# Mutating a minibinder against diphosphomevalonate decarboxylase

The starting design is a helical minibinder of 82 residues that cannot be placed reliably on its target, diphosphomevalonate decarboxylase from Bacteroidota.

Target sequence: MMKETADFIFRGINSPVEQAEYTWQSPSNIALVKYWGKKGDQLPANASLSFTLSQCVTTTTVIFGKRGSDRQNLQLFLDGEEQKAFGQKAFSFLDKIRGFQPFLQDYHIQIHTKNSFPHSSGIASSASGMSALALCCMSLEKELNGNVDSDFFYEKASFLARIGSGSASRSVYSKFAMWGQHHEYANGSDLYAIQVPEKEVHKDFHTFRDTILLIDQGKKSVSSTVGHSLLDKHPFRDERYQTANNNITELKHILEKGDIEAFGNLVEQEALMLHALMMSGPESFILMKPNTLAVIEKVRNWRTETGTQLFFTLDAGANVHLLYPESAEPIVLEFIQNELIVYCEDKNYICDNVGEGPQQLMP

Starting design: SDENTQRAMEFLSEAVDKFEEERDSASEDELYQLFFEFVEEFEREFEGEEDFDFDFFFDLLFDIFEAVLEGESLSIYRRFLR

Computed backbone of the complex, before any changes:
């Protein structure tokens, strides 16, 4: 049932390909039960659960051409401009996955990528970027092999994306996805993510909104690399893992029942626990900005005063994700425009929602 | 941490120092060249070492350079590498 690393090794070529071009659009995702800690080899220390966004996407075209005699066989273009530093990161990723896709070394690889969200927005482009690249590589594998089972296609795309960035593993699935082993999900794996079956998610969550308030556009929060290492030495590490494990169990039932109030309480607790751990470790980091706290307090007060089902989550940064059902959107957007927009840098925010996952655009 | 981890921490601390020294006076091209030199040296020194999280420190070097290009403070990295 659960696959091993060796199951992802490409085995032979049925249909040779001289050159190919693939375009995938892949979304970012927002974790509801947070992934925060590694146990080595890009493996998660705890299971996580997210939903895939719809508007915050990366569109990537990969052109596989005939390899010349020179040693430079990879180029990367972001918004039409060559990016040599990001090209080296893409090369490092492709080198790491070569054992699973040895055919990659036979091509000159040209990558053209762009994001639907500002580069400075603080939205995690590594999730959408690495998953889009992995999906393009899987399209070539599928063409070389003649046919690839659809479930295996996405499972291997998730496995490959994980090697580049752990949270990217979840971006290959529509709507809700989880990554990591957990007793409620027999198919769960540390090596790749799985989709939470859509039938196990109440219809009200299928159209849930994520409006992202851009509190600090020009500042990177804590890098994913640094952030994960901080929990490893944290005195409350084991309680964090236990809480995340219990919250996956609770969230499964919440999603099945459509209990929006329990959902909101759980996701706010997860976000605030993450920040509390960041503040209370051996090295203390305060990632919230004054405006982050102001937004949080206004949201909680307004929810109490109006009864509106508006909640928040946070990543490792200052920006605020407002989470609410589709039915609340008109009143929430009015609240944002009248009360919260003053806290956003340049009055910027992004309206997003639960999405359908990645889409191949070309061919 | 083991000896290779401490060596890698020191390597990246030196990279942070060099980028801080150069970031206000160097051209973007000069910063890219400096970065590539650090990448080559890191690979030469640490590739193939056993019981060493090569990928963690390699990715961290890229994160540091990305912060340099975006004009961001390197203080978080300096605190982490301390």
């Amino acid at each position: 049932m659960m696959k091993e690393t060796a199951d992802f090794i490409f085995r032979g070529i049925n249909s040779p390909v001289e050159q190919a071009e693939y375009t995938w659009q892949s979304p970012s995702n927002i974790a509801l039960v947070k992934y925060w800690g590694k146990k080595g080899d890009q493996l998660p220390a705890n299971a996580s659960l997210s939903f895939t966004l719809s508007q915050c996407v990366t569109t990537t075209t990969v052109i596989f051409g005939k390899r010349g005699s020179d040693r430079q066989n990879l180029q990367l273009f972001l918004d039409g401009e060559e990016q040599k530093a990001f090209g080296q990161k893409a090369f490092s990723f492709l080198d790491k996955i070569r054992g699973f896709q040895p055919f990659l070394q036979d091509y000159h690889i040209q990558i053209h990528t762009k994001n639907s969200f500002p580069h400075s927005s603080g939205i995690a482009s590594s999730a959408s970027g690495m998953s889009a690249l992995a999906l393009c590589c899987m399209s070539l594998e599928k063409e070389l092999n003649g046919n690839v089972d659809s479930d295996f296609f996405y499972e291997k795309a998730s496995f490959l994306a994980r090697i580049g960035s752990g949270s990217a593993s979840r971006s290959v699935y529509s709507k809700f996805a989880m990554w990591g082993q957990h007793h409620e999900y027999a198919n769960g794996s540390d090596l790749y993510a799985i989709q939470v079956p859509e039938k196990e998610v109440h219809k009200d969550f299928h159209t849930f909104r994520d409006t992202i308030l851009l509190i600090d556009q020009g500042k990177k929060s804590v890098s994913s690399t640094v952030g994960h290492s901080l929990l490893d030495k944290h005195p409350f590490r084991d309680e964090r893992y236990q809480t995340a494990n219990n919250n996956i169990t609770e969230l499964k039932h919440i999603l099945e029942k459509g209990d929006i109030e329990a959902f909101g309480n759980l996701v706010e607790q997860e976000a605030l626990m993450l920040h509390a751990l960041m503040m209370s470790g051996p090295e203390s980091f305060i990632l919230m900005k004054p405006n982050t706290l102001a937004v949080i307090e206004k949201v909680r007060n307004w929810r109490t005063e109006t009864g509106t089902q508006l909640f928040f989550t946070l990543d490792a940064g200052a920006n605020v994700h407002l989470l609410y059902p589709e039915s609340a959107e008109p009143i929430v957007l009015e609240f944002i425009q009248n009360e919260l927009i003053v806290y956003c840098e340049d009055k910027n925010y992004i309206c997003d929602n639960v999405g359908e996952g990645p889409q191949q655009l070309m061919p | 941490s083991d000896e290779n981890t401490q060596r890698a921490m020191e390597f990246l601390s030196e990279a942070v120092d060099k980028f801080e020294e150069e970031r206000d006076s160097a051209s973007e091209d000069e910063l890219y060249q400096l970065f590539f030199e650090f990448v080559e040296e890191f690979e030469r020194e640490f590739e193939g070492e056993e019981d060493f999280d090569f990928d963690f420190f390699f990715d961290l070097l890229f994160d540091i350079f990305e912060a340099v290009l975006e004009g961001e403070s390197l203080s978080i990295y300096r605190r982490f590498l301390r």

Every structure here, like every gain, loss or tie, is a computational estimate rather than a measurement. All mutations are in the binder, and each mutant is built from and compared with the running best, initially the starting design.

1. What happens with tryptophan in place of Phe62 and glutamate in place of Asp63, both in helix 3? Result: The mutant ranks about the same, and the starting design stays. The side chains grow while remaining aromatic and acidic, respectively. Neither design has a dependable position on the target, so there are no contacts to compare.

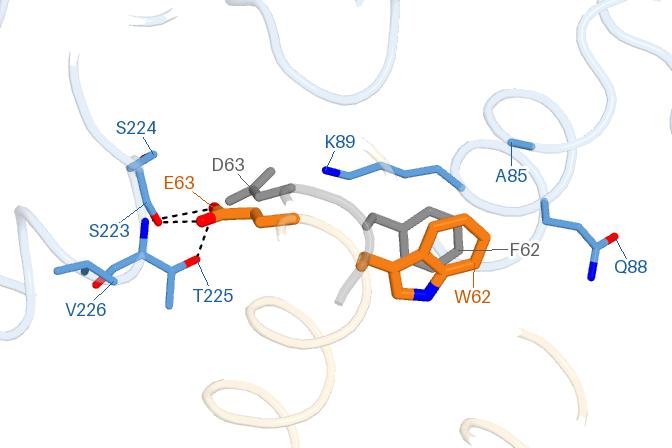
Tryptophan in place of Phe62 and glutamate in place of Asp63, with old side chains gray, new ones orange and target residues, including Ala85, Lys89, Ser223 and Thr225, blue. In every panel, a dashed line is a polar contact in that particular model; only those that persist from model to model count as bonds in the text.

2. How does the design fare with lysine in place of Phe62 in helix 3 and valine in place of Phe80 in helix 4? Result: It ranks worse, and both mutations are dropped. Its placement remains uncertain. Losing two aromatic rings may remove useful nonpolar surface, but neither mutation can be blamed alone.

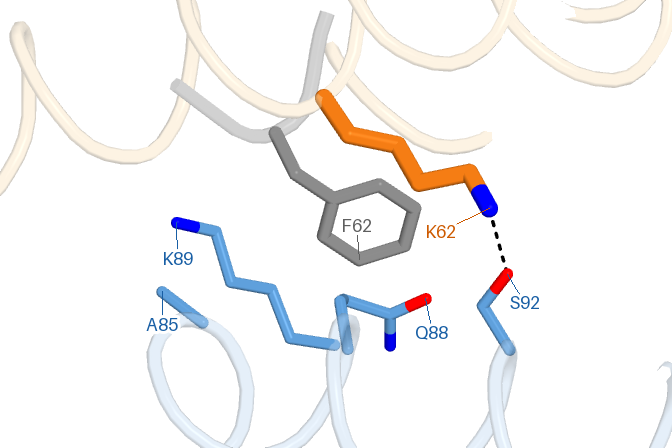
Lysine in place of Phe62, with target Ala85, Gln88, Lys89 and Ser92.

3. What about phenylalanine in place of both Leu69 and Glu70, in helix 3? Result: The pair is predicted to improve binding and gives a new running best. The binder now takes a defined position, with Phe69 against target Phe86 and Phe70 against target Phe86 and His119. The rings plausibly anchor the helix on this aromatic patch, though their separate contributions are unresolved.

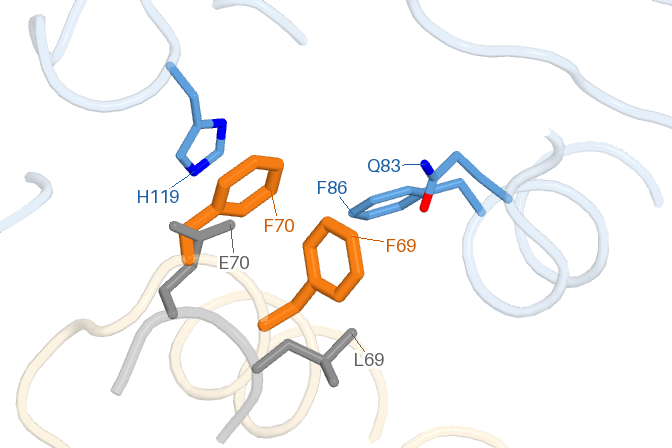
Phenylalanine in place of Leu69 and Glu70, with target Gln83, Phe86 and His119.

4. Does valine in place of Ile76, in helix 4, change the ranking? Result: The two designs are roughly level, and isoleucine stays. Both side chains rest against target Val222 and Phe285, suggesting that this nonpolar patch accepts a branched residue one carbon smaller.

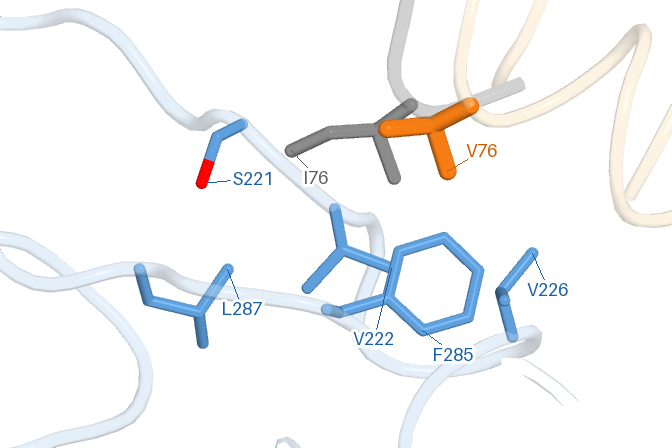
Valine in place of Ile76, with target Val222, Val226, Phe285 and Leu287.

5. What does methionine in place of Phe69 do in helix 3? Result: Predicted binding is essentially unchanged, so Phe69 is retained. The ring lies against target Phe86, whereas methionine finds no consistent partner. That contact therefore seems dispensable, which hints that Phe70 may matter more in the earlier pair.

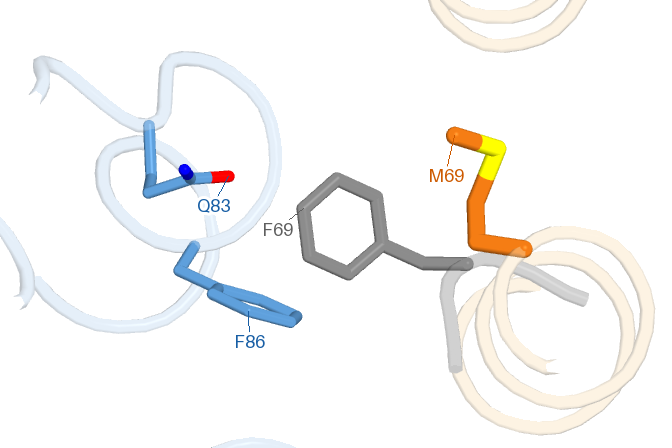
Methionine in place of Phe69, with target Gln83 and Phe86.

6. How does glutamine in place of Glu72, in a binder loop, compare? Result: It ranks about equally and is not carried forward. Glutamate only grazes target Gly218 and Lys220, while neutral glutamine settles against target Lys219 and Lys220. Binder Asp55 also comes to meet target Lys96, yet the added contact brings no clear advantage.

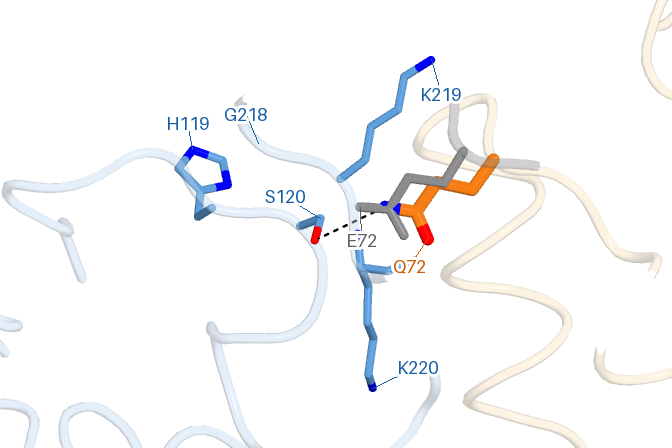
Glutamine in place of Glu72, with target Gly218, Lys219 and Lys220.

7. What follows from leucine in place of Phe42, in helix 2? Result: This mutant ranks far better and becomes the running best. Neither side chain holds a contact with the target, but binder Asp59 gains a salt bridge to target Lys89. The smaller leucine may adjust how the binder's helices fit together and so present helix 3 more favorably, although the contacts do not establish this.

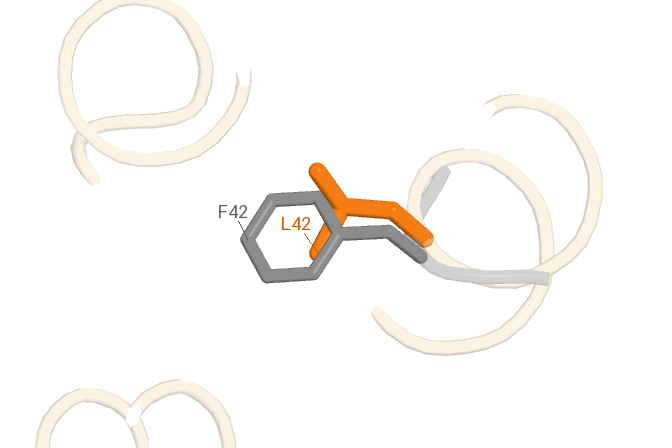
Leucine in place of Phe42, with no target residue near enough to be drawn.

8. What is the effect of threonine in place of Asp59, in helix 3? Result: The mutation is predicted to impair binding, so aspartate stays. The salt bridge to target Lys89 disappears, and threonine merely brushes target Thr225. A neutral hydroxyl is probably a poor substitute for a negative charge facing lysine.

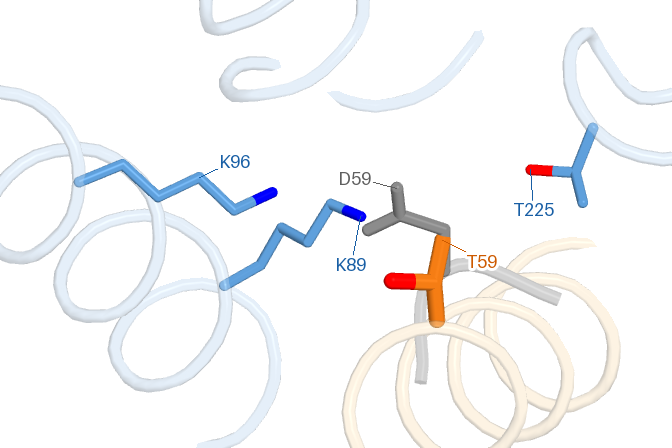
Threonine in place of Asp59, with target Lys89, Lys96 and Thr225.

9. Next along helix 3, how does serine in place of Leu60 fare? Result: It ranks worse and is set aside. Leucine lightly touches target Thr225 and Val226, and serine keeps only the faint Thr225 contact, while binder Glu72 moves against target Gly218. Such marginal contacts explain little, and the cost may lie within the binder, since serine is polar and favors helices less than leucine.

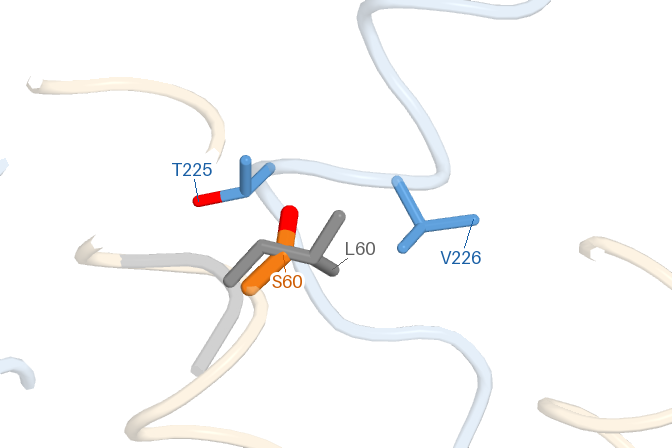
Serine in place of Leu60, with target Thr225 and Val226.

10. Where does a mutant with glutamine in place of Phe35, in helix 2, rank? Result: It ranks far worse, leaving the running best unchanged. Phenylalanine lies against target Ala85 and Gln88, but glutamine only skims Gln88. Binder Asp59 loses its salt bridge to target Lys89, binder Phe62 shifts from target Phe86 to Gln88, and binder Asp55 approaches the like charge of target Asp41. The ring appears to help keep the wider interface aligned.

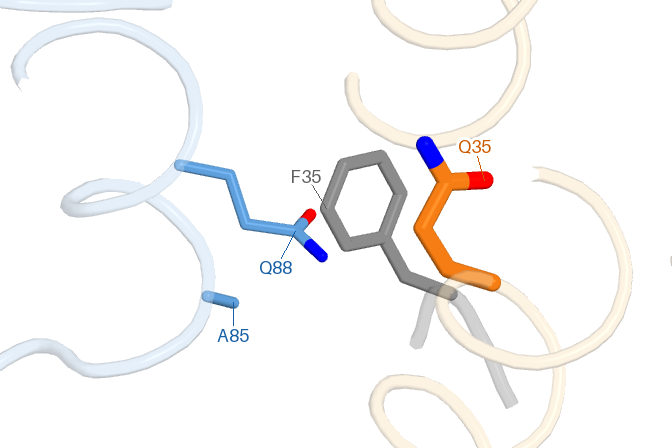
Glutamine in place of Phe35, with target Ala85 and Gln88.

11. What happens with aspartate in place of Phe65, in helix 3? Result: Binding is predicted to suffer, and the mutation is discarded. Contact with target Ala85 and Phe86 dwindles to a glancing touch on Ala85. A short, charged side chain is likely a poor match for this nonpolar surface.

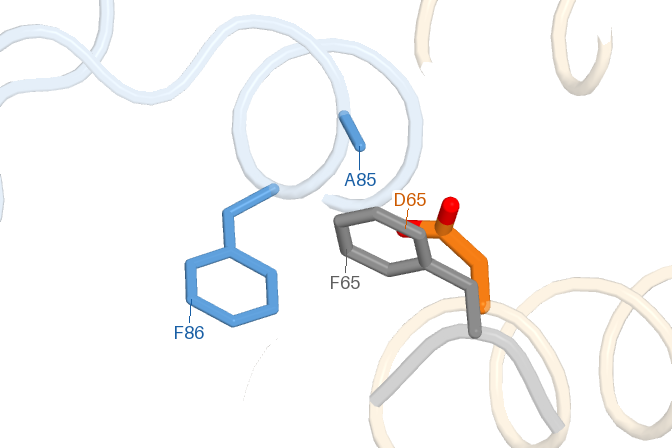
Aspartate in place of Phe65, with target Ala85 and Phe86.

12. Back in helix 2, what does asparagine in place of Phe35 do? Result: The mutant ranks worse, so Phe35 remains. Where the ring meets target Ala85 and Gln88, asparagine scarcely reaches Ala85. Binder Asp59 again loses its salt bridge, and binder Phe62 again trades target Phe86 for Gln88. Both polar amides bring a similar disturbance, suggesting a need for nonpolar bulk here.

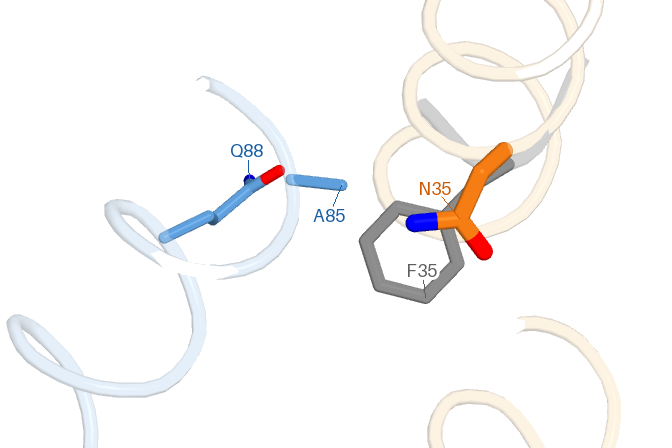
Asparagine in place of Phe35, with target Ala85 and Gln88.

13. How does tyrosine in place of Phe65, in helix 3, compare? Result: It is predicted to improve binding greatly and is kept in the running best. Phenylalanine contacts target Ala85 and Phe86, while tyrosine contacts only Ala85, so the contacts do not explain the gain. Unlike aspartate, tyrosine preserves the ring, and its hydroxyl might suit a partly exposed position.

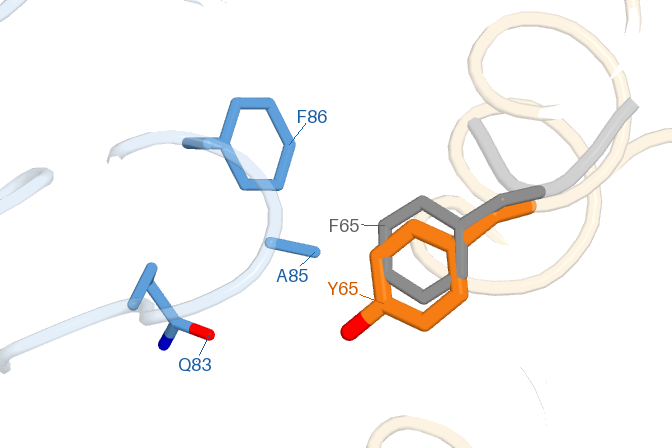
Tyrosine in place of Phe65, with target Gln83, Ala85 and Phe86.

The overall best is mutant 13, which carries Leu42, Tyr65, Phe69 and Phe70. It ranks far better than the starting design, and its interface is modelled with confidence.

Final design: SDENTQRAMEFLSEAVDKFEEERDSASEDELYQLFFEFVEELEREFEGEEDFDFDFFFDLLFDIYEAVFFGESLSIYRRFLR

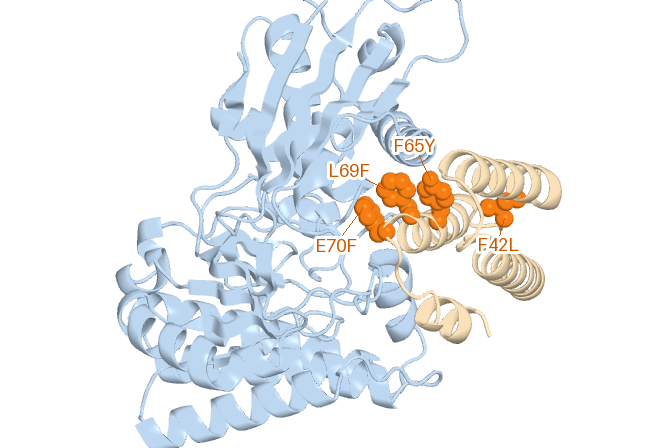
The whole final complex, with the target pale blue, the binder pale orange and side chains that differ from the start as orange spheres.

Against this target, the predictions favor aromatic side chains around target Ala85, Phe86 and His119, supplied by binder Phe35, Phe62, Tyr65, Phe69 and Phe70. Tyrosine is preferred at binder position 65, while position 69 tolerates methionine. They also favor a negative charge at binder position 59, opposite target Lys89, and leucine over phenylalanine at position 42, which seems to act indirectly.

At a second modelled patch, binder Ile76 meets target Val222 and Phe285, where valine serves about as well. Binder Phe80 lies against target Val226, Ser229 and Leu230, and binder Asp63 hydrogen-bonds to target Ser223 and Thr225, though neither position is tested alone. In the binder, the predictions argue against polar amides at position 35, threonine at 59, serine at 60, aspartate at 65, and lysine at 62 combined with valine at 80.